Q: A tryptophan sits among phenylalanines and glutamates on the target, a DUF6881 domain-containing protein from Streptomyces. The binder is a nanobody.

Target: MERAKFVEYWKVDWLHDFQNEPTRFYSEIGHDGYEVRKIQHYRDGRRLKADEFHESAEIGLSEIPVGAIEDVASQPDFAACLINREEFEQAWQSASWSTGVSGSPSKET

Starting binder: QLQLVESGGGLVQAGGSMRLSCAASRNLGTYIMGWHRQAPGKQRELVAKIFRESSEYADSVKGRFTISRDNTKNTVYLQMNSLKVEDTAVYYCAARYIIGVDTYWGQGTQVTVSS

Backbone model:
């Protein structure tokens, strides 16, 4: 059952021992449940961001609905909470675009 | 709108090999990718999954199947060797966004192993 949602801002910590994978995500979730903007923080201090016009092999937006934040938070290796727009925008301003290939929203059939 | 398209299935003799491909319409960077299979009258079961450098396999396929991915082609592969009749099933590609909980499925490709 699909549910309409208001815009939400998520902060998600992913607990793992990989050296080159993100450890924290910030996501802006549109009312249809799709990710609109994303920020990834890495162990080495990199902070990458993406939107529909700027994606790469390292960072891209979800192309499926992300689900409910409570379900993400129930997973043992994840901690997740809602944040306000101000916290999201501060993280957005401190992040950089990836140097990889920019993605286009258009798709071939 | 993530699209997953499986290919490579078909008929193969027991002991033979086959490679399945799953082409994705978009970047796979933070997805956990996997292959599942469903034999007639059985529940869908995990065969293999891959994220980053980690892969996991069902016990029934360890040593015979290898999952891999090519990020430049947004494609995941399942190399199946030493096939057995009991490997006969529809094989489904699956994707789950790392910070999400819903699984997205392809339409499946039939693998039939004859003795």
């Amino acid at each position: 059952m699909e549910r309409a949602k208001f815009v939400e801002y998520w902060k998600v910590d992913w607990l793992h021992d990989f050296q080159n994978e993100p450890t924290r995500f910030y996501s802006e979730i549109g009312h249809d449940g799709y990710e609109v903007r994303k920020i990834q923080h890495y162990r080495d201090g990199r902070r990458l961001k993406a939107d529909e016009f700027h994606e790469s092999a390292e960072i891209g937006l979800s192309e499926i609905p992300v689900g409910a934040i409570e379900d993400v938070a129930s997973q043992p290796d994840f901690a997740a909470c809602l944040i306000n727009r101000e916290e999201f925008e501060q993280a957005w301003q401190s992040a950089s675009w990836s140097t990889g290939v920019s993605g286009s929203p258009s798709k071939e059939t | 709108q993530l699209q997953l398209v499986e290919s490579g299935g078909g008929l193969v003799q027991a002991g033979g090999s086959m490679r399945l491909s799953c082409a994705a319409s978009r970047n796979l960077g933070t997805y956990i990718m996997g292959w599942h299979r469903q034999a007639p009258g059985k529940q869908r079961e995990l065969v293999a999954k891959i994220f980053r450098e980690s892969s996991e396999y069902a016990d029934s396929v360890k040593g015979r199947f290898t999952i891999s991915r090519d990020n430049t082609k947004n494609t995941v592969y399942l190399q199946m060797n030493s096939l057995k009749v009991e490997d006969t099933a529809v094989y489904y590609c699956a994707a789950r966004y790392i910070i999400g909980v819903d699984t997205y499925w392809g339409q499946g490709t039939q693998v039939t192993v004859s003795s």

How are its mutants judged?

A: Each is compared with the parent, the best design so far. All structures and outcomes come from computational prediction, and none is measured.

Q: Binder Arg26 forms a salt bridge with target Glu63, Asn27 contacts target Ser56 and Ala57, and Tyr104 rests against target Ile64. Any predicted binding penalty from combining p.Arg26Ser, p.Asn27Tyr and p.Tyr104Phe?

A: None, and no bonus either, so the parent stays. Ser26 hydrogen-bonds to target Glu63, Tyr27 lies against target Ala57 and Glu58, and Phe104 still meets target Ile64. The new contacts may simply balance the old.

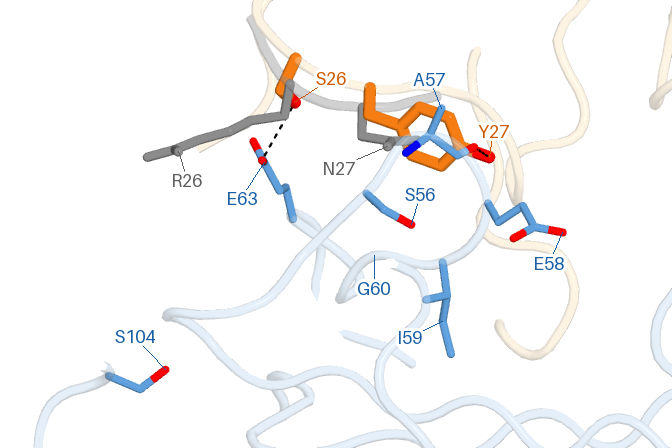
Binder p.Asn27Tyr and p.Arg26Ser, old side chains gray and new orange, with target residues including Ala57, Glu58 and Glu63 in blue. Only one of the repeated predictions is pictured each time, with dashes for its possible hydrogen bonds; the description keeps to bonds found in a majority of the models.

Q: In CDR3, Tyr97 hydrogen-bonds to target Glu35 and Lys38. Tell me whether p.Tyr97Trp affects binding.

A: It seems to: predicted binding weakens, and the parent is kept. The mutant cannot be placed reliably, so contacts offer no explanation. The larger ring may fit poorly in this particular parent.

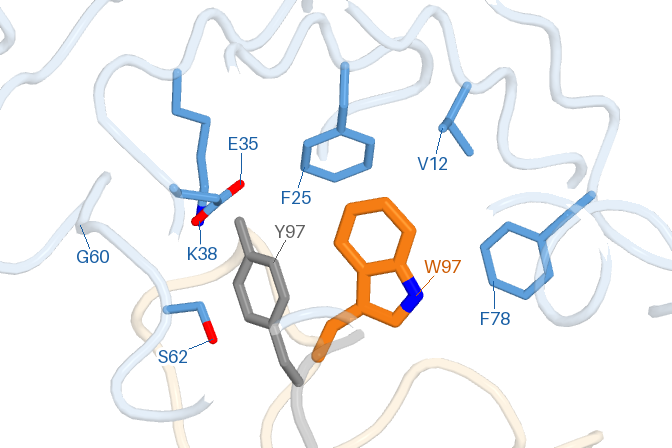
Binder p.Tyr97Trp with target Glu35, Lys38 and Ser62.

Q: Binder Gly100 only grazes target Val66, Val72 and Gln75. Is p.Gly100Met tolerated without loss of predicted affinity?

A: No, predicted affinity falls, and the substitution is dropped. The binding geometry is uncertain, but the loop may need glycine's small size or flexibility.

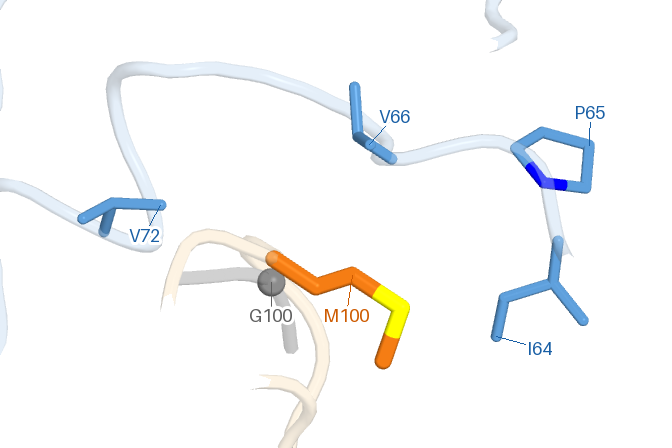
Binder p.Gly100Met with target Ile64, Val66 and Val72.

Q: Following p.Arg26Met, which removes the charge paired with target Glu63, how does the binder compare with the parent?

A: It is predicted to bind comparably, so Arg26 stays. Met26 still leans on target Glu63, and binder Arg52 gains a hydrogen bond to the target's Glu58 backbone. The salt bridge appears dispensable.

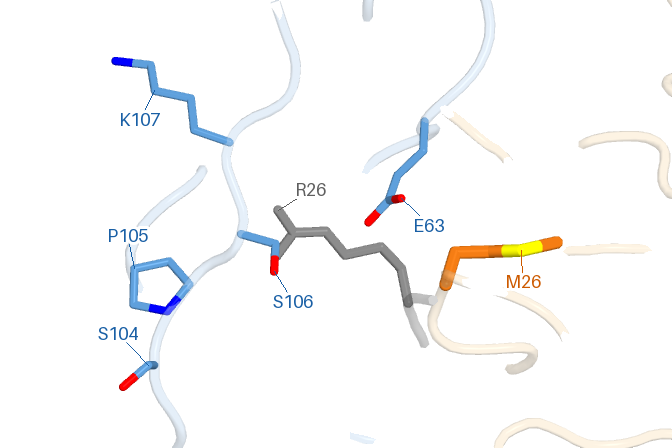
Binder p.Arg26Met with target Glu63.

Q: Binder Val101 sits against target Asp71, Val72 and Gln75. Any predicted penalty from p.Val101Lys?

A: Neither a penalty nor a bonus, and the parent stands. Lys101 forms a salt bridge with Asp71 on a target helix but gives up the other packing, plausibly an even trade.

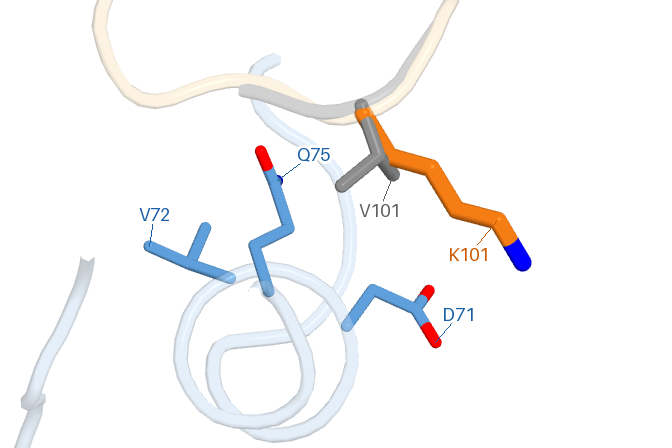
Binder p.Val101Lys with target Asp71, Val72 and Gln75.

Q: Binder Ile99 nestles against Val12 and Phe25 on the target's strands. Does p.Ile99Asn affect binding?

A: Apparently so: modelled binding weakens, and Ile99 is retained. No dependable arrangement emerges, though a small polar amide probably suits this hydrophobic patch poorly.

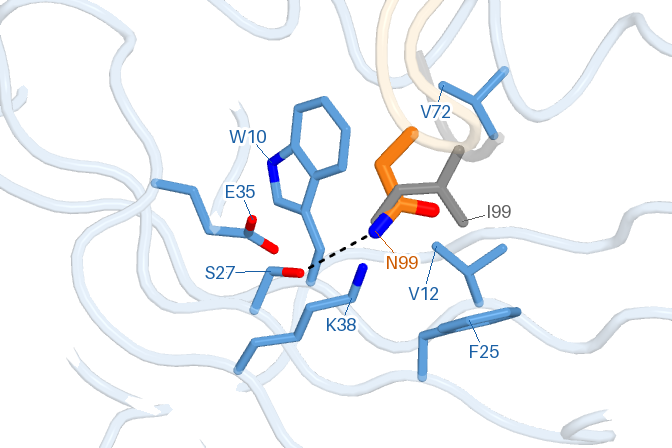
Binder p.Ile99Asn with target Trp10, Val12 and Phe25.

Q: In CDR2, Arg52 makes a salt bridge with target Glu21. Is p.Arg52Asn tolerated?

A: Yes, and predicted affinity even improves, making this the new parent. Asn52 touches and hydrogen-bonds to the same glutamate. A shorter side chain may hold that loop residue while sacrificing less freedom of motion.

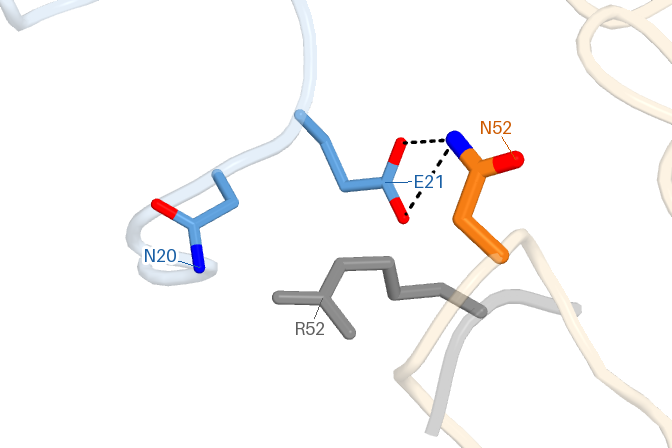
Binder p.Arg52Asn with target Asn20 and Glu21.

Q: In CDR1, Gly29 hardly reaches target Ala57 and Glu58. How does the p.Gly29Gln mutant compare with the parent?

A: It is expected to bind better and is carried forward. Gln29 lies against target Ala57 and hydrogen-bonds to the target's Ser56 backbone, while binder Asn27 gains a bond to the backbone of target Leu61. Having a side chain here likely helps CDR1 grip this loop.

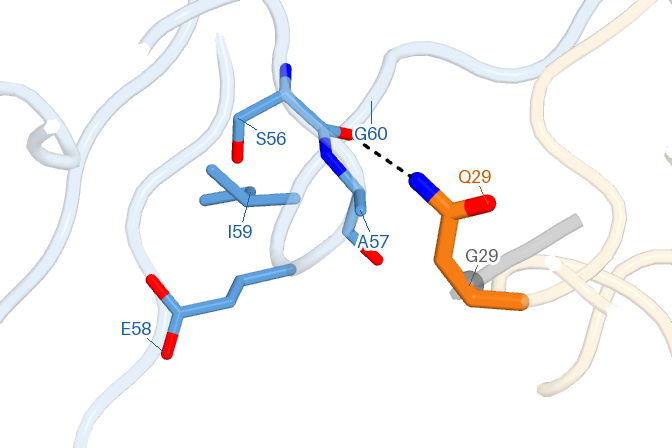
Binder p.Gly29Gln with target Ser56, Ala57 and Glu58.

Q: Binder Thr30 now hydrogen-bonds to the backbone of target Gly60. Any predicted penalty from p.Thr30Gln?

A: None; it's a large predicted bonus, and this mutant becomes the parent. Gln30 hydrogen-bonds to target Lys38 and presses against target Ile59 and Gly60. The binder shifts, bringing its Ser54 to target Glu21 and its Glu56 to target Phe18, while its Leu2, Ser25 and Asn27 lose contacts. Glutamine's longer reach may allow better seating overall.

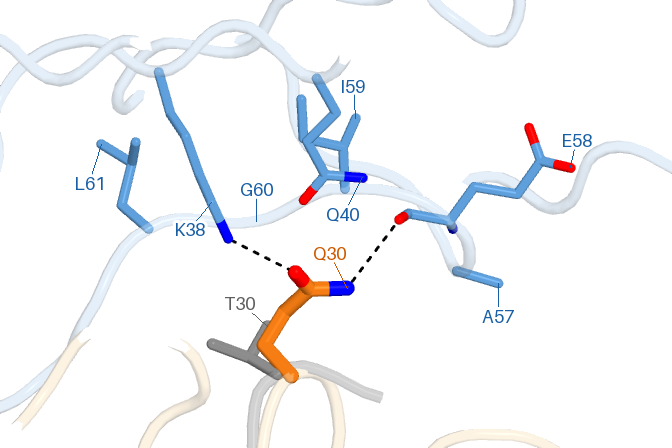
Binder p.Thr30Gln with target Lys38, Ile59 and Gly60.

Q: Binder Ser55 skims target Phe18, Glu56 rests on that ring, and Tyr97 engages target Glu35, Lys38 and the loop around Leu61. Tell me whether p.Ser55Thr, p.Glu56Thr and p.Tyr97Gly together affect binding.

A: They seem to: computed binding weakens sharply, and none is kept. The mutant has no trustworthy placement. Losing the well-connected tyrosine is a plausible cause, but the substitutions cannot be separated.

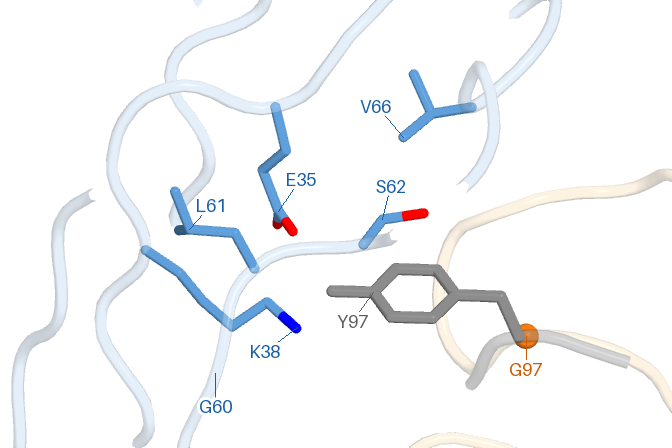
Binder p.Tyr97Gly with target Glu35, Lys38 and Leu61.

Q: Binder Gln29 contacts target Ala57 and the Ser56 backbone. Is p.Gln29Lys tolerated?

A: Yes, with predicted affinity about unchanged, so the parent remains. Lys29 preserves those contacts and adds a salt bridge to target Glu55. The cost of stripping water from the charges may cancel their attraction.

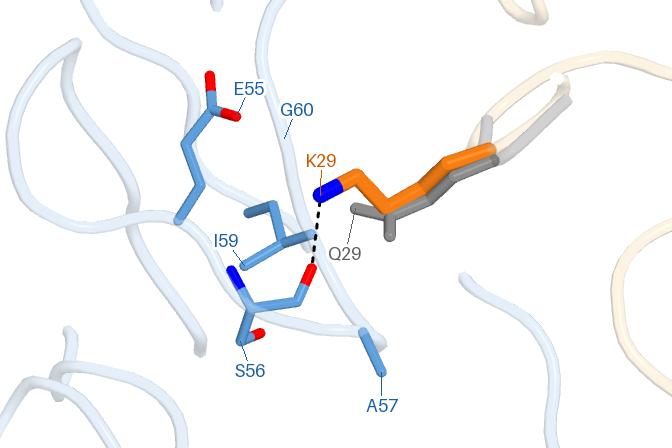
Binder p.Gln29Lys with target Glu55, Ser56 and Ala57.

Q: Binder Ser54 touches target Phe18 and hydrogen-bonds to target Glu21. Following p.Ser54Glu, how does the binder compare?

A: It is predicted to bind far worse, so Ser54 stays. Glu54 touches the same residues without the hydrogen bond, and binder Glu56 and Arg96 lose packing. Repulsion from target Glu21 is the likely reason.

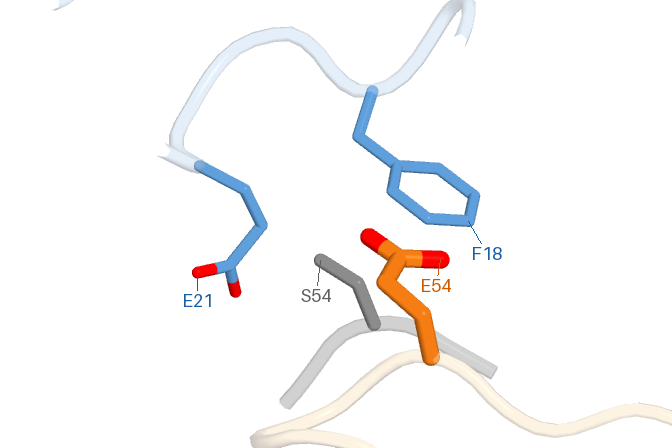
Binder p.Ser54Glu with target Phe18 and Glu21.

Q: Binder Gln29 meets target Ser56 and Ala57, Tyr97 bonds to target Glu35 and Lys38, and Val101 touches target Asp71 and Val72. Any predicted penalty from combining p.Gln29Asn, p.Tyr97Trp and p.Val101Ser?

A: None; predicted binding improves, and all three enter the parent. Asn29 retains only the contact with target Ala57. Trp97 hydrogen-bonds to target Glu35 and lies along target Gly60 to Ser62. Ser101 adds hydrogen bonds to the target's Val66 backbone, and binder Ile99 now also reaches target Trp10, Glu35 and Val66.

No single substitution can take the credit. Since Trp97 alone is unfavorable in the starting binder, its effect probably depends on the surrounding residues.

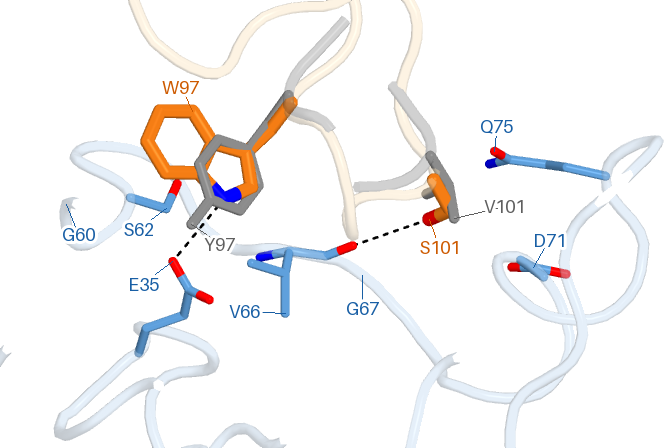
Binder p.Tyr97Trp and p.Val101Ser with target Glu35, Val66 and Asp71.

Q: Binder Ile32 leans on target Phe78. Does p.Ile32Trp affect binding?

A: It appears to: predicted binding drops steeply, and Ile32 is kept. Trp32 finds no stable target contact, and binder Gln30, Asn52 and Ser54 lose interactions, despite gains around target Glu63 and Ile64. The bulky ring may tilt the binder out of place.

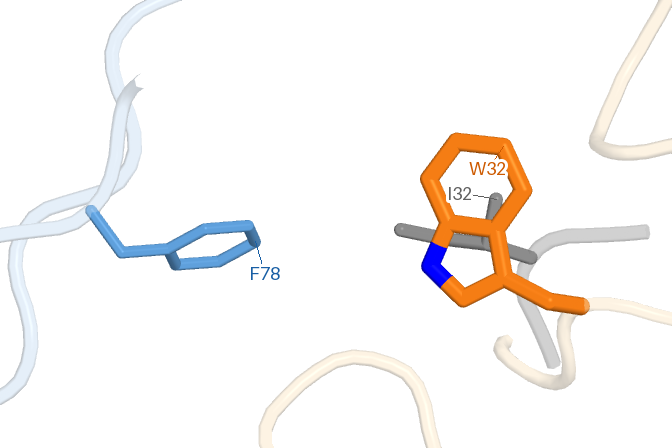
Binder p.Ile32Trp with target Phe78.

Q: Binder Gln30 now hydrogen-bonds to target Lys38 and Gln40 and the target backbone at Glu58 and Gly60. Is the reversion p.Gln30Thr tolerated?

A: No, much predicted affinity is lost, and Gln30 stays. The mutant's position is unresolved, but threonine is probably too short to span that network, consistent with the opposite substitution.

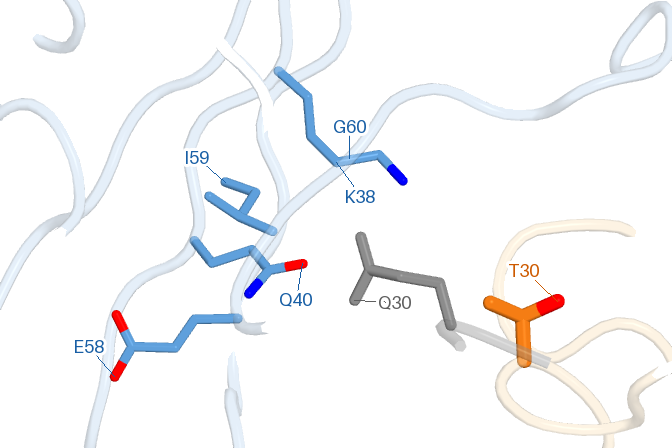
Binder p.Gln30Thr with target Lys38, Gln40, Glu58 and Gly60.

Q: Binder Arg26 pairs with target Glu63, Ile99 covers the patch around target Val12, and the Gly100 backbone bonds to target Gln75. Following p.Arg26Ser, p.Ile99Tyr and p.Gly100Tyr, how does the binder compare?

A: Its modelled binding is far worse, so the parent stands. Ser26 scarcely reaches target Glu63, Tyr99 stays on the patch and bonds to target Ser27 and Glu35, and Tyr100 meets target Ile64 and Val66. Binder Ile32, Arg96 and Trp97 all lose contacts. The added rings may crowd CDR3, though no substitution is isolated here.

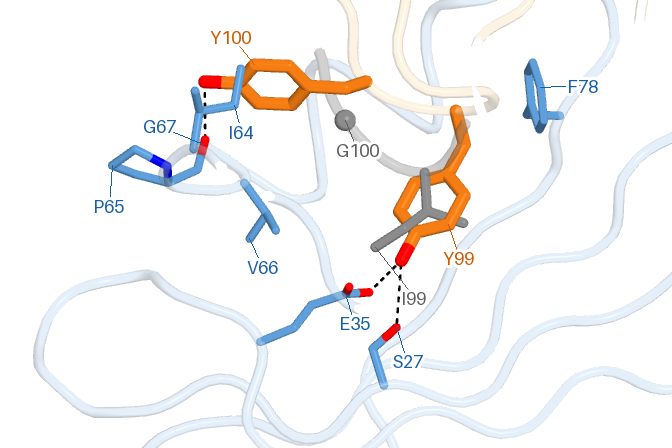
Binder p.Ile99Tyr and p.Gly100Tyr with target Ser27, Glu35, Ile64 and Val66.

Q: Which design ranks best overall?

A: The one carrying p.Gly29Asn, p.Thr30Gln, p.Arg52Asn, p.Tyr97Trp and p.Val101Ser. It is predicted to bind far better than the start, with a confidently modelled interface.

Final binder: QLQLVESGGGLVQAGGSMRLSCAASRNLNQYIMGWHRQAPGKQRELVAKIFNESSEYADSVKGRFTISRDNTKNTVYLQMNSLKVEDTAVYYCAARWIIGSDTYWGQGTQVTVSS

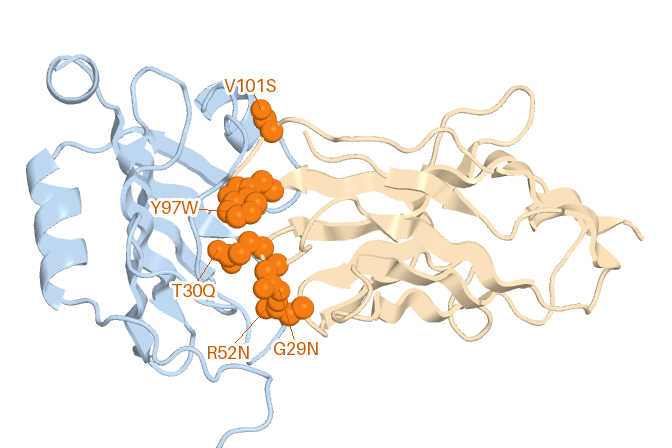
The final complex, with the target pale blue, the binder pale orange and side chains that differ from the start as orange spheres.

Q: What does this target want from a binder?

A: The predictions favor a hydrophobic center, with binder Ile32, Ile98 and Ile99 covering the target's Val12, Trp14, Phe25 and Phe78. Beside it they favor an aromatic residue at binder position 97 that hydrogen-bonds to target Glu35, and glycine at 100.

Around that center, they prefer neutral polar side chains on the binder: glutamine at 30 reaching target Lys38 and Gln40, Asn52 and Ser54 bonding to target Glu21, and, at least in combination, Ser101. Position 29 does better with a side chain against target Ala57.

Extra salt bridges bring no clear predicted benefit. The predictions argue against an acid at binder position 54, added bulk at 32 or 100, a small polar residue at 99 and a shorter side chain at 30.